Interviewer: The target is a DUF5675 domain-containing protein from Alteromonas: MKLWLNRLSTDNQGTPGHLFLGPWTAHTLELPWRDNQPNISCIPAGEYPIRLVKTRKPIGGRSHLYLIENVPGRTSILFHAGTFAGNKDEGFKTSVLGCVLTGYRTGSYQNQRAIFDTRRAVGDMLAILGGKPSTLIITNGWEKTHD

The starting nanobody, numbered sequentially along its chain, is: QVQLQESGGGLVMTGGSLRLSCAVSGRISDSLVMAWFRQAPGKEREFVSGMTWKTGTSYSADSVKDRFTISRDKTKNTVYLQMNSLKPEDTAVYYCAANYPDSYTEGGGYSSYNYWGQGTQVTVSS

Folding the sequences together gives this model.
Amino acid sequence: MKLWLNRLSTDNQGTPGHLFLGPWTAHTLELPWRDNQPNISCIPAGEYPIRLVKTRKPIGGRSHLYLIENVPGRTSILFHAGTFAGNKDEGFKTSVLGCVLTGYRTGSYQNQRAIFDTRRAVGDMLAILGGKPSTLIITNGWEKTHD
Amino acid sequence: QVQLQESGGGLVMTGGSLRLSCAVSGRISDSLVMAWFRQAPGKEREFVSGMTWKTGTSYSADSVKDRFTISRDKTKNTVYLQMNSLKPEDTAVYYCAANYPDSYTEGGGYSSYNYWGQGTQVTVSS
Repeated sequence: MKLWLNRLSTDNQGTPGHLFLGPWTAHTLELPWRDNQPNISCIPAGEYPIRLVKTRKPIGGRSHLYLIENVPGRTSILFHAGTFAGNKDEGFKTSVLGCVLTGYRTGSYQNQRAIFDTRRAVGDMLAILGGKPSTLIITNGWEKTHD
Repeated sequence: QVQLQESGGGLVMTGGSLRLSCAVSGRISDSLVMAWFRQAPGKEREFVSGMTWKTGTSYSADSVKDRFTISRDKTKNTVYLQMNSLKPEDTAVYYCAANYPDSYTEGGGYSSYNYWGQGTQVTVSS
């Protein structure tokens, strides 16, 4: 199976995107693109193997989550539930240090871009993938529409 | 645990090249992640380039991506930073760093670099 994450834009309130897995779709939210800096940036666009792993502690109510592998200079990049992915250096909130938040709705919460219904979306993604290894393709949509 | 030692720094003219080396010893596993950071005087340490030990998959920061290349030689347990077309703004102490990925994260995506070399000075003069 292949997942496609197409990122729409990037700014201090995060990097929103669309995630596609066959007919299933969801929204994503990641940290701003800040040059792959650890704990600050979303990960580079490209192609990555993904696999199911067990975490030491539950994240968003789950201990089994998909890990994005082969990320240069980064570790523990997961798909999981959460609300914010803002630039902390500019005073915005974040639930992640590089992971991909996945949810069915986007909007505003506490005056910041947020993603919602994330536990259900992550659960549905897990069910569709069935614990099997897969491939993730990440594209930066702003690089194609920059006029 | 691993130990890291950089070498290959020095003084070079603008437009020149250097190759930095990082000797890696101790417990090396395929899960190891490597990076180069740099710190100029009065500035915060910044990410320069990173790679996975297993596959050699790499990324270099935009400011250096067409000039600097990270690589490794598994037989020598050594990581390299090839630095070409050097500019005065590349002047800094360069650090080799390493971590192990784990299956645990509280905030997702935490990349803790727990092992650092001592640093090597690179000075680019006009």

Designer: All structures and binding outcomes here are computed predictions, and none is an experimental measurement.

Interviewer: What happens with Ser103Ala, Tyr104Leu and Gly108Arg in the binder's CDR3?

Designer: The combination is predicted to be neutral. Ala103 gives up serine's hydrogen bond to the backbone of target Lys54, and Leu104 loses tyrosine's packing against target Arg56. Arg108 keeps the main-chain bond to target Leu97 and adds one to Gly98, while binder Phe47 gains a backbone bond to target Gln37. Gains may offset losses. The starting nanobody remains the best design so far.

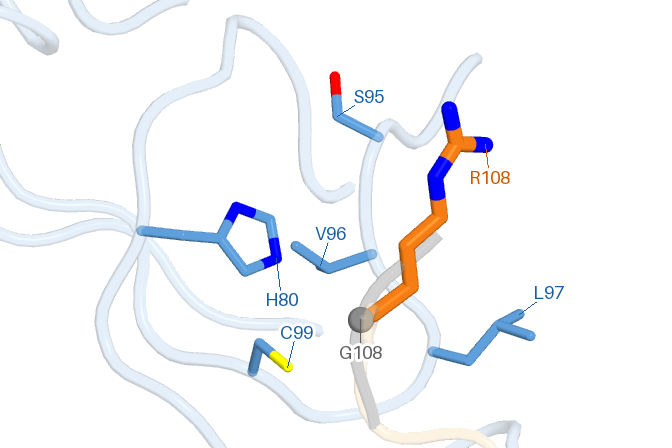
Gly108Arg near target Val96, Leu97 and Cys99, with the old side chain gray, the new one orange and target residues blue. Only one of the repeated predictions is pictured each time, with dashes for its possible hydrogen bonds; a bond that most other predictions lack is treated as absent in the text.

Interviewer: And Val33Ile in CDR1, Ser58Ile in CDR2 and Gly107Phe in CDR3?

Designer: Predicted binding is much weaker, and the complex cannot be placed reliably. Val33 originally rests against target Gly73 and Thr75, while Ser58 grazes target Pro72 and Gly107 grazes Val96 and Leu97. Every replacement adds bulk, so crowding is plausible, but none can be singled out.

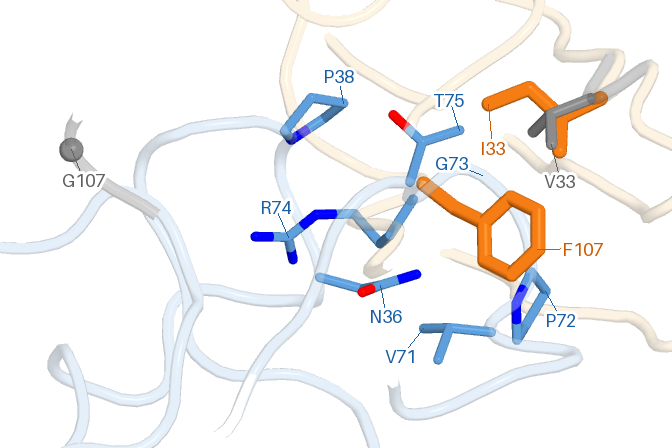
Val33Ile and Gly107Phe laid onto the earlier pose, with target Pro72, Gly73 and Thr75.

Interviewer: What about Ser58Ile with Ser103Arg and Tyr104Phe?

Designer: These are predicted to be strongly deleterious, leaving no dependable pose. Arginine puts a long, positive side chain where serine bonds to target Lys54, near target Arg56, so repulsion is possible. Phenylalanine keeps the ring that lies against Arg56. Ser58Ile recurs from the previous variant, but is not tested separately.

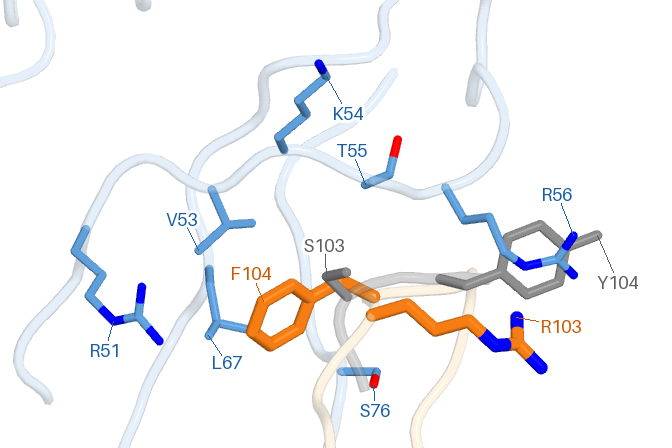
Tyr104Phe and Ser103Arg near target Lys54, Thr55 and Arg56.

Interviewer: How does Gly109His do alone in CDR3?

Designer: The modelled interface deteriorates sharply, with no convincing arrangement of the chains. Gly109 forms a main-chain hydrogen bond with Ser76 in a target loop. Glycine allows close approach and unusual backbone angles, and histidine probably interferes with one or both.

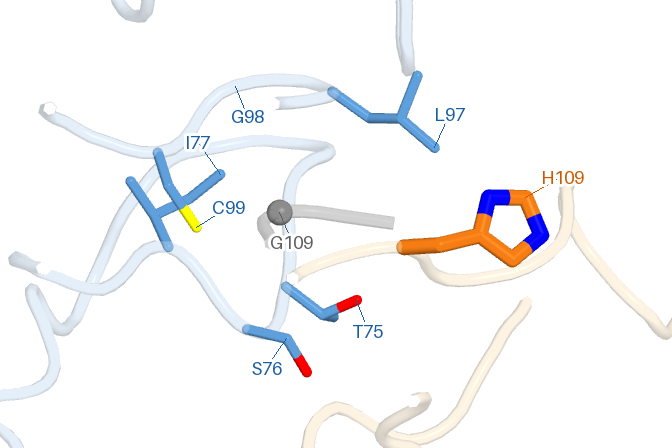
Gly109His laid onto the earlier pose, beside target Thr75, Ser76 and Ile77.

Interviewer: And Tyr59Gln in CDR2, together with Tyr104Asp and Gly109Pro?

Designer: Predicted affinity decreases greatly, and the pose is uncertain. Tyr59 lies against target Trp33, Asp35, Asn36, Pro44 and Pro72 and hydrogen-bonds to Asp35, a broad surface that glutamine would struggle to cover. Asp104 removes another ring, and Pro109 restricts the backbone that meets target Ser76. Any of these could be responsible.

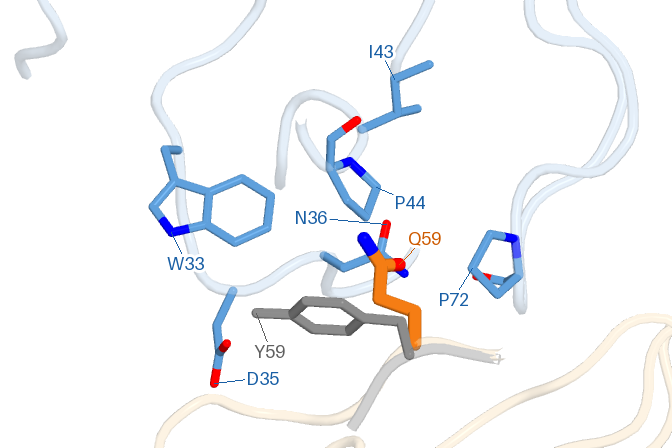
Tyr59Gln laid onto the earlier pose, among target Trp33, Asp35, Pro44 and Pro72.

Interviewer: What does Thr57Asn do in CDR2?

Designer: Predicted binding is much stronger. Threonine leans on target Pro72, whereas asparagine lies against target Asn70 and hydrogen-bonds to its backbone. Binder Thr55 now packs against Asn70 too. The amide seems to have the reach and bonding geometry to secure CDR2 to this loop. This becomes the best design so far.

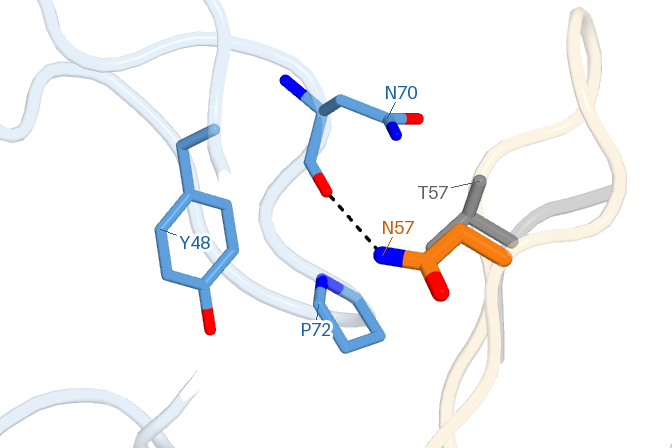
Thr57Asn with target Tyr48, Asn70 and Pro72.

Interviewer: With that carried forward, what about Ser31Asn in CDR1?

Designer: Predicted affinity is essentially unchanged. Neither residue makes a lasting contact with the target, so the amide apparently has no partner here. Ser31 stays.

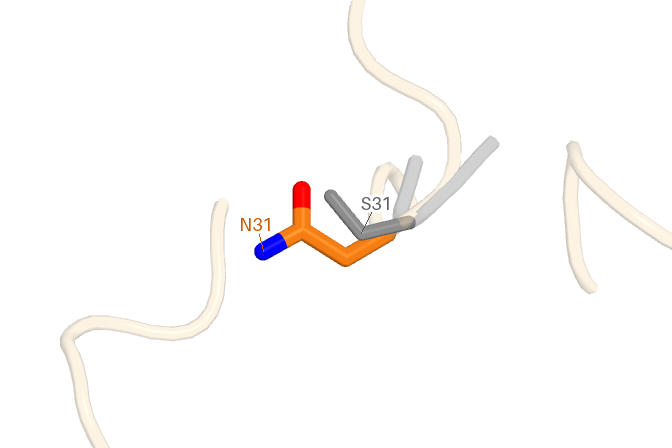
Ser31Asn, with no target residue close enough to be drawn.

Interviewer: And Asn57Thr, with Asp102Leu and Glu106Ser in CDR3?

Designer: The modelled interface deteriorates markedly. Thr57 returns to target Pro72, losing the bond to Asn70, and packing disappears between binder Thr55 and target Asn70 and between binder Tyr59 and target Asp35. Ser106 bonds to target His80, whereas glutamate only skims Arg56, Lys57 and Ile59. Position 102 has no stable contact either way. Undoing Asn57 probably costs something, given its effect alone, but the others may contribute.

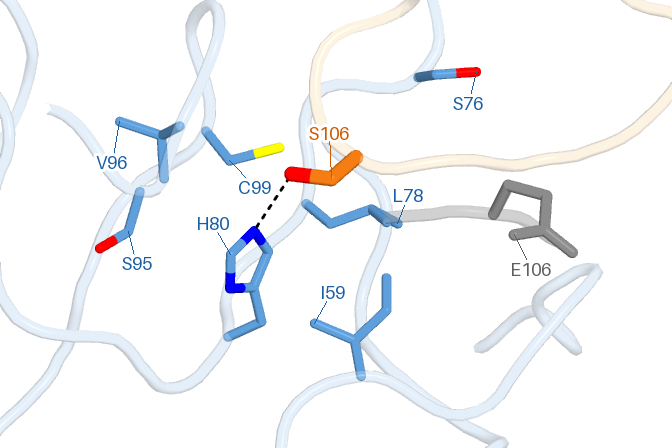
Glu106Ser near target Ile59 and His80, with the old binder laid onto the new pose.

Interviewer: What about Glu106Gly by itself?

Designer: It is predicted to be highly deleterious, and no trustworthy pose emerges. Glutamate's light contacts in the best design so far hardly explain that. It does form a salt bridge with target Lys57 in the starting model, so its charge may matter near Arg56 and Lys57. Glycine could also loosen CDR3.

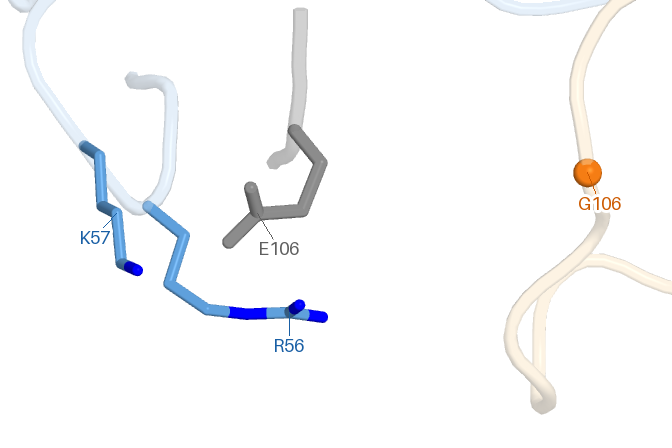
Glu106Gly laid onto the earlier pose, near target Arg56 and Lys57.

Interviewer: And Tyr104Ser?

Designer: Predicted binding is far weaker, without a reliable placement. In the best design so far, Tyr104 sits against target Val53, Leu67 and Ser76, a largely hydrophobic patch that serine is probably too small to cover. Leucine is tolerated in the earlier combination, though without steady contacts, so bulk may matter more than tyrosine specifically.

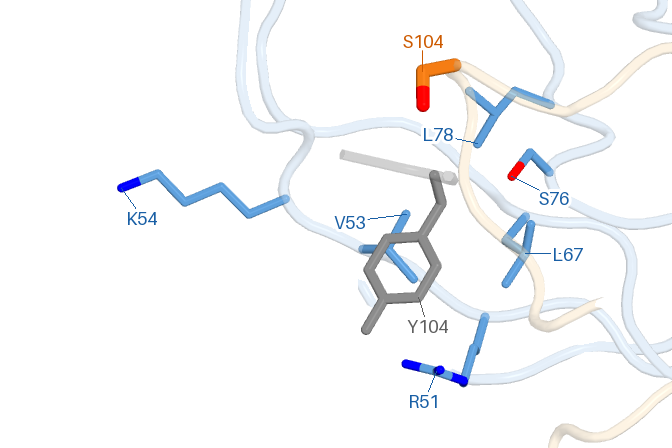
Tyr104Ser laid onto the earlier pose, near target Val53, Leu67 and Ser76.

Interviewer: How do Gly50Tyr in CDR2 and Pro101Leu and Tyr110Asn in CDR3 fare?

Designer: Predicted affinity decreases steeply, and the binding mode is unresolved. Gly50 just brushes target Pro72 and Gly73, perhaps leaving no room for a ring. Pro101 rests on target Thr75. Tyr110 lies against target Asn39 and Leu97 and has a backbone bond to Thr75. Asparagine would offer less packing surface, but the effects cannot be separated.

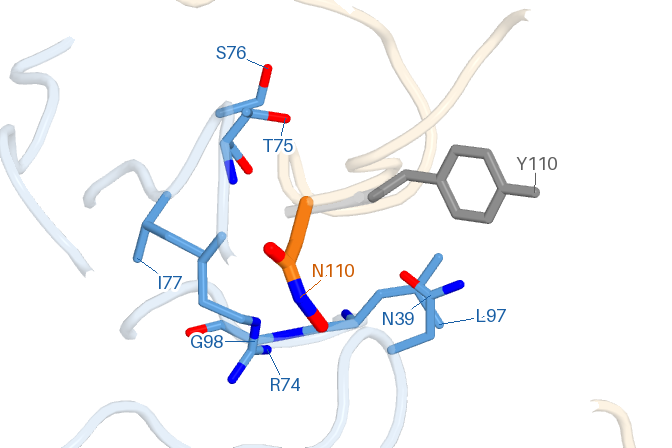
Tyr110Asn near target Asn39, Thr75 and Leu97.

Interviewer: What about Asn99Asp, Asp102Ser and Asn114Asp, all in CDR3?

Designer: Together they are predicted to be beneficial. Asp99 keeps asparagine's hydrogen bond to target Thr75 and now packs against it too, and a carboxylate is a good acceptor for a threonine hydroxyl. Ser102 lightly touches target Ser76, where aspartate has no steady contact. Position 114 makes no lasting contact before or after. No replacement can take sole credit, and all three enter the best design so far.

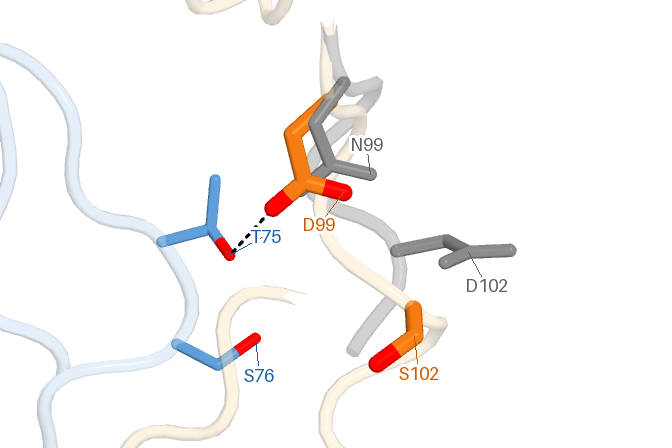
Asn99Asp and Asp102Ser with target Thr75 and Ser76.

Interviewer: On that background, what of Met51Gln and Tyr59His in CDR2, with Gly109Glu?

Designer: The modelled interface deteriorates severely, to the point that the pose is in doubt. Met51 only grazes target Pro72 and Gly73. Histidine offers a smaller ring to the surface around target Trp33, and glutamate puts a side chain at the main-chain contact with target Ser76. The latter fits the result for Gly109His, although it is not isolated here.

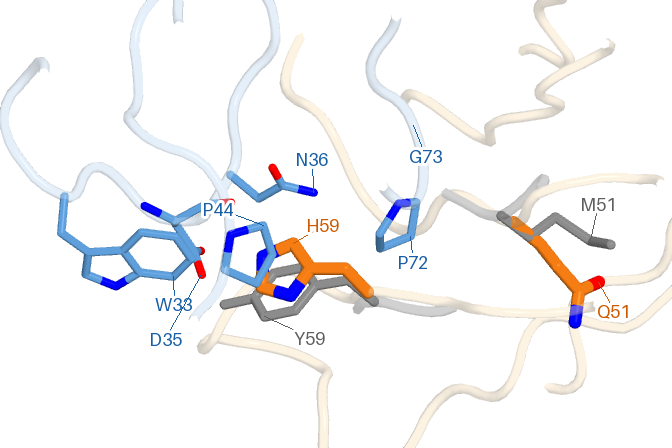
Tyr59His and Met51Gln laid onto the earlier pose, with target Trp33, Asp35, Pro72 and Gly73.

Interviewer: And Asn57Asp and Tyr59Phe, with Ser111Gln in CDR3?

Designer: Predicted binding is considerably weaker. Asp57 loses the bond to target Asn70's backbone, plausibly because it lacks asparagine's donor group, and binder Thr52 and Thr55 lose their bonds to Asn70 as well. Phe59 preserves the packing but has no hydroxyl for target Asp35. Gln111 keeps the bonds to target Asn39 and the Thr75 backbone, loses serine's other bond to Thr75, and gains a bond to Gly73 and packing against Arg74 and Thr75. The lost hydrogen bonds may outweigh those gains.

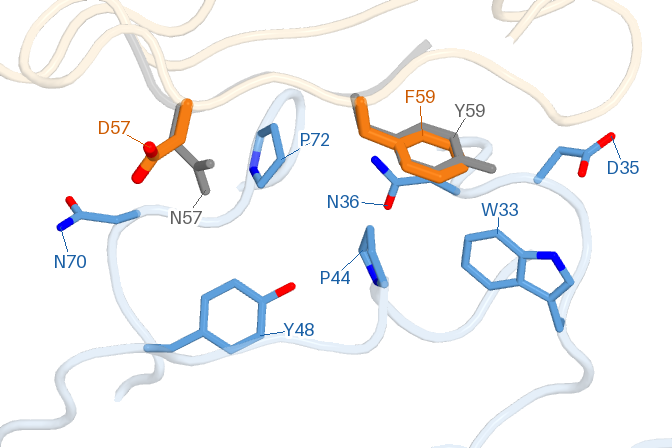
Tyr59Phe and Asn57Asp with target Trp33, Asp35, Asn70 and Pro72.

Interviewer: What does Gly50Asp do?

Designer: It is predicted to be very deleterious, and the nanobody adopts a different pose. Glycine sits by target Pro72 and Gly73, whereas aspartate ends up bonded to and packed against target His64. As with Gly50Tyr, the original site may lack room for a side chain.

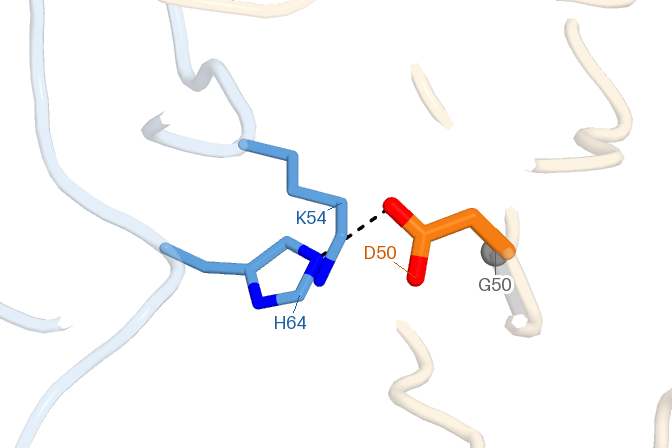
Gly50Asp with target Lys54 and His64, the old binder laid onto the new pose.

Interviewer: Which design is best overall?

Designer: The one carrying Thr57Asn, Asn99Asp, Asp102Ser and Asn114Asp. Its modelled interface is confident, and predicted binding is much stronger than at the start.

Its sequence is: QVQLQESGGGLVMTGGSLRLSCAVSGRISDSLVMAWFRQAPGKEREFVSGMTWKTGNSYSADSVKDRFTISRDKTKNTVYLQMNSLKPEDTAVYYCAADYPSSYTEGGGYSSYDYWGQGTQVTVSS

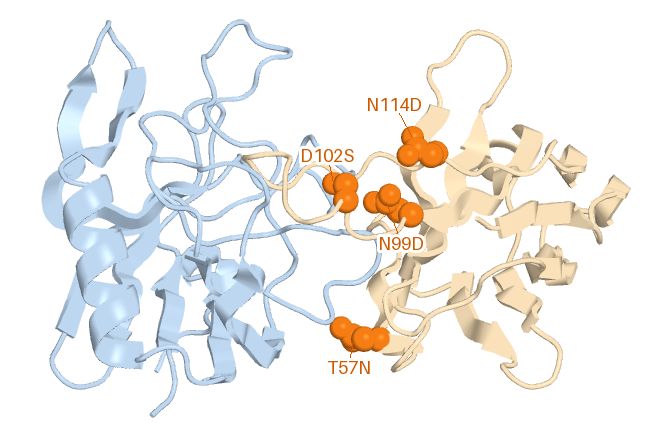
The final complex, with the target pale blue, the binder pale orange and side chains that differ from the start as orange spheres.

Interviewer: What does this target want from a binder?

Designer: The predictions favor close hydrogen bonding along the target loop from Asn70 to Ser76. In the binder's CDR2, that means asparagine at 57, supported by Thr52 and Thr55, around target Asn70. Tyr59 supplies a ring for the Trp33 surface and a hydroxyl for Asp35, while framework Phe37 and Phe47 cover target Pro38.

In CDR3, the favored arrangement surrounds target Thr75 with polar Asp99 and Ser111 and compact Pro101, with Val33 joining from CDR1. Tyr110 covers target Asn39 and Leu97, Tyr113 meets Pro38 and Gly73, and the main chain at 108 and 109 bonds to Leu97, Gly98 and Ser76.

The predictions favor keeping bulk at binder position 104, glutamate at 106 and glycine at 50 and 109. They argue against trading away the bonds to target Asn70, crowding those glycines, or stripping a side chain just because its contacts look light.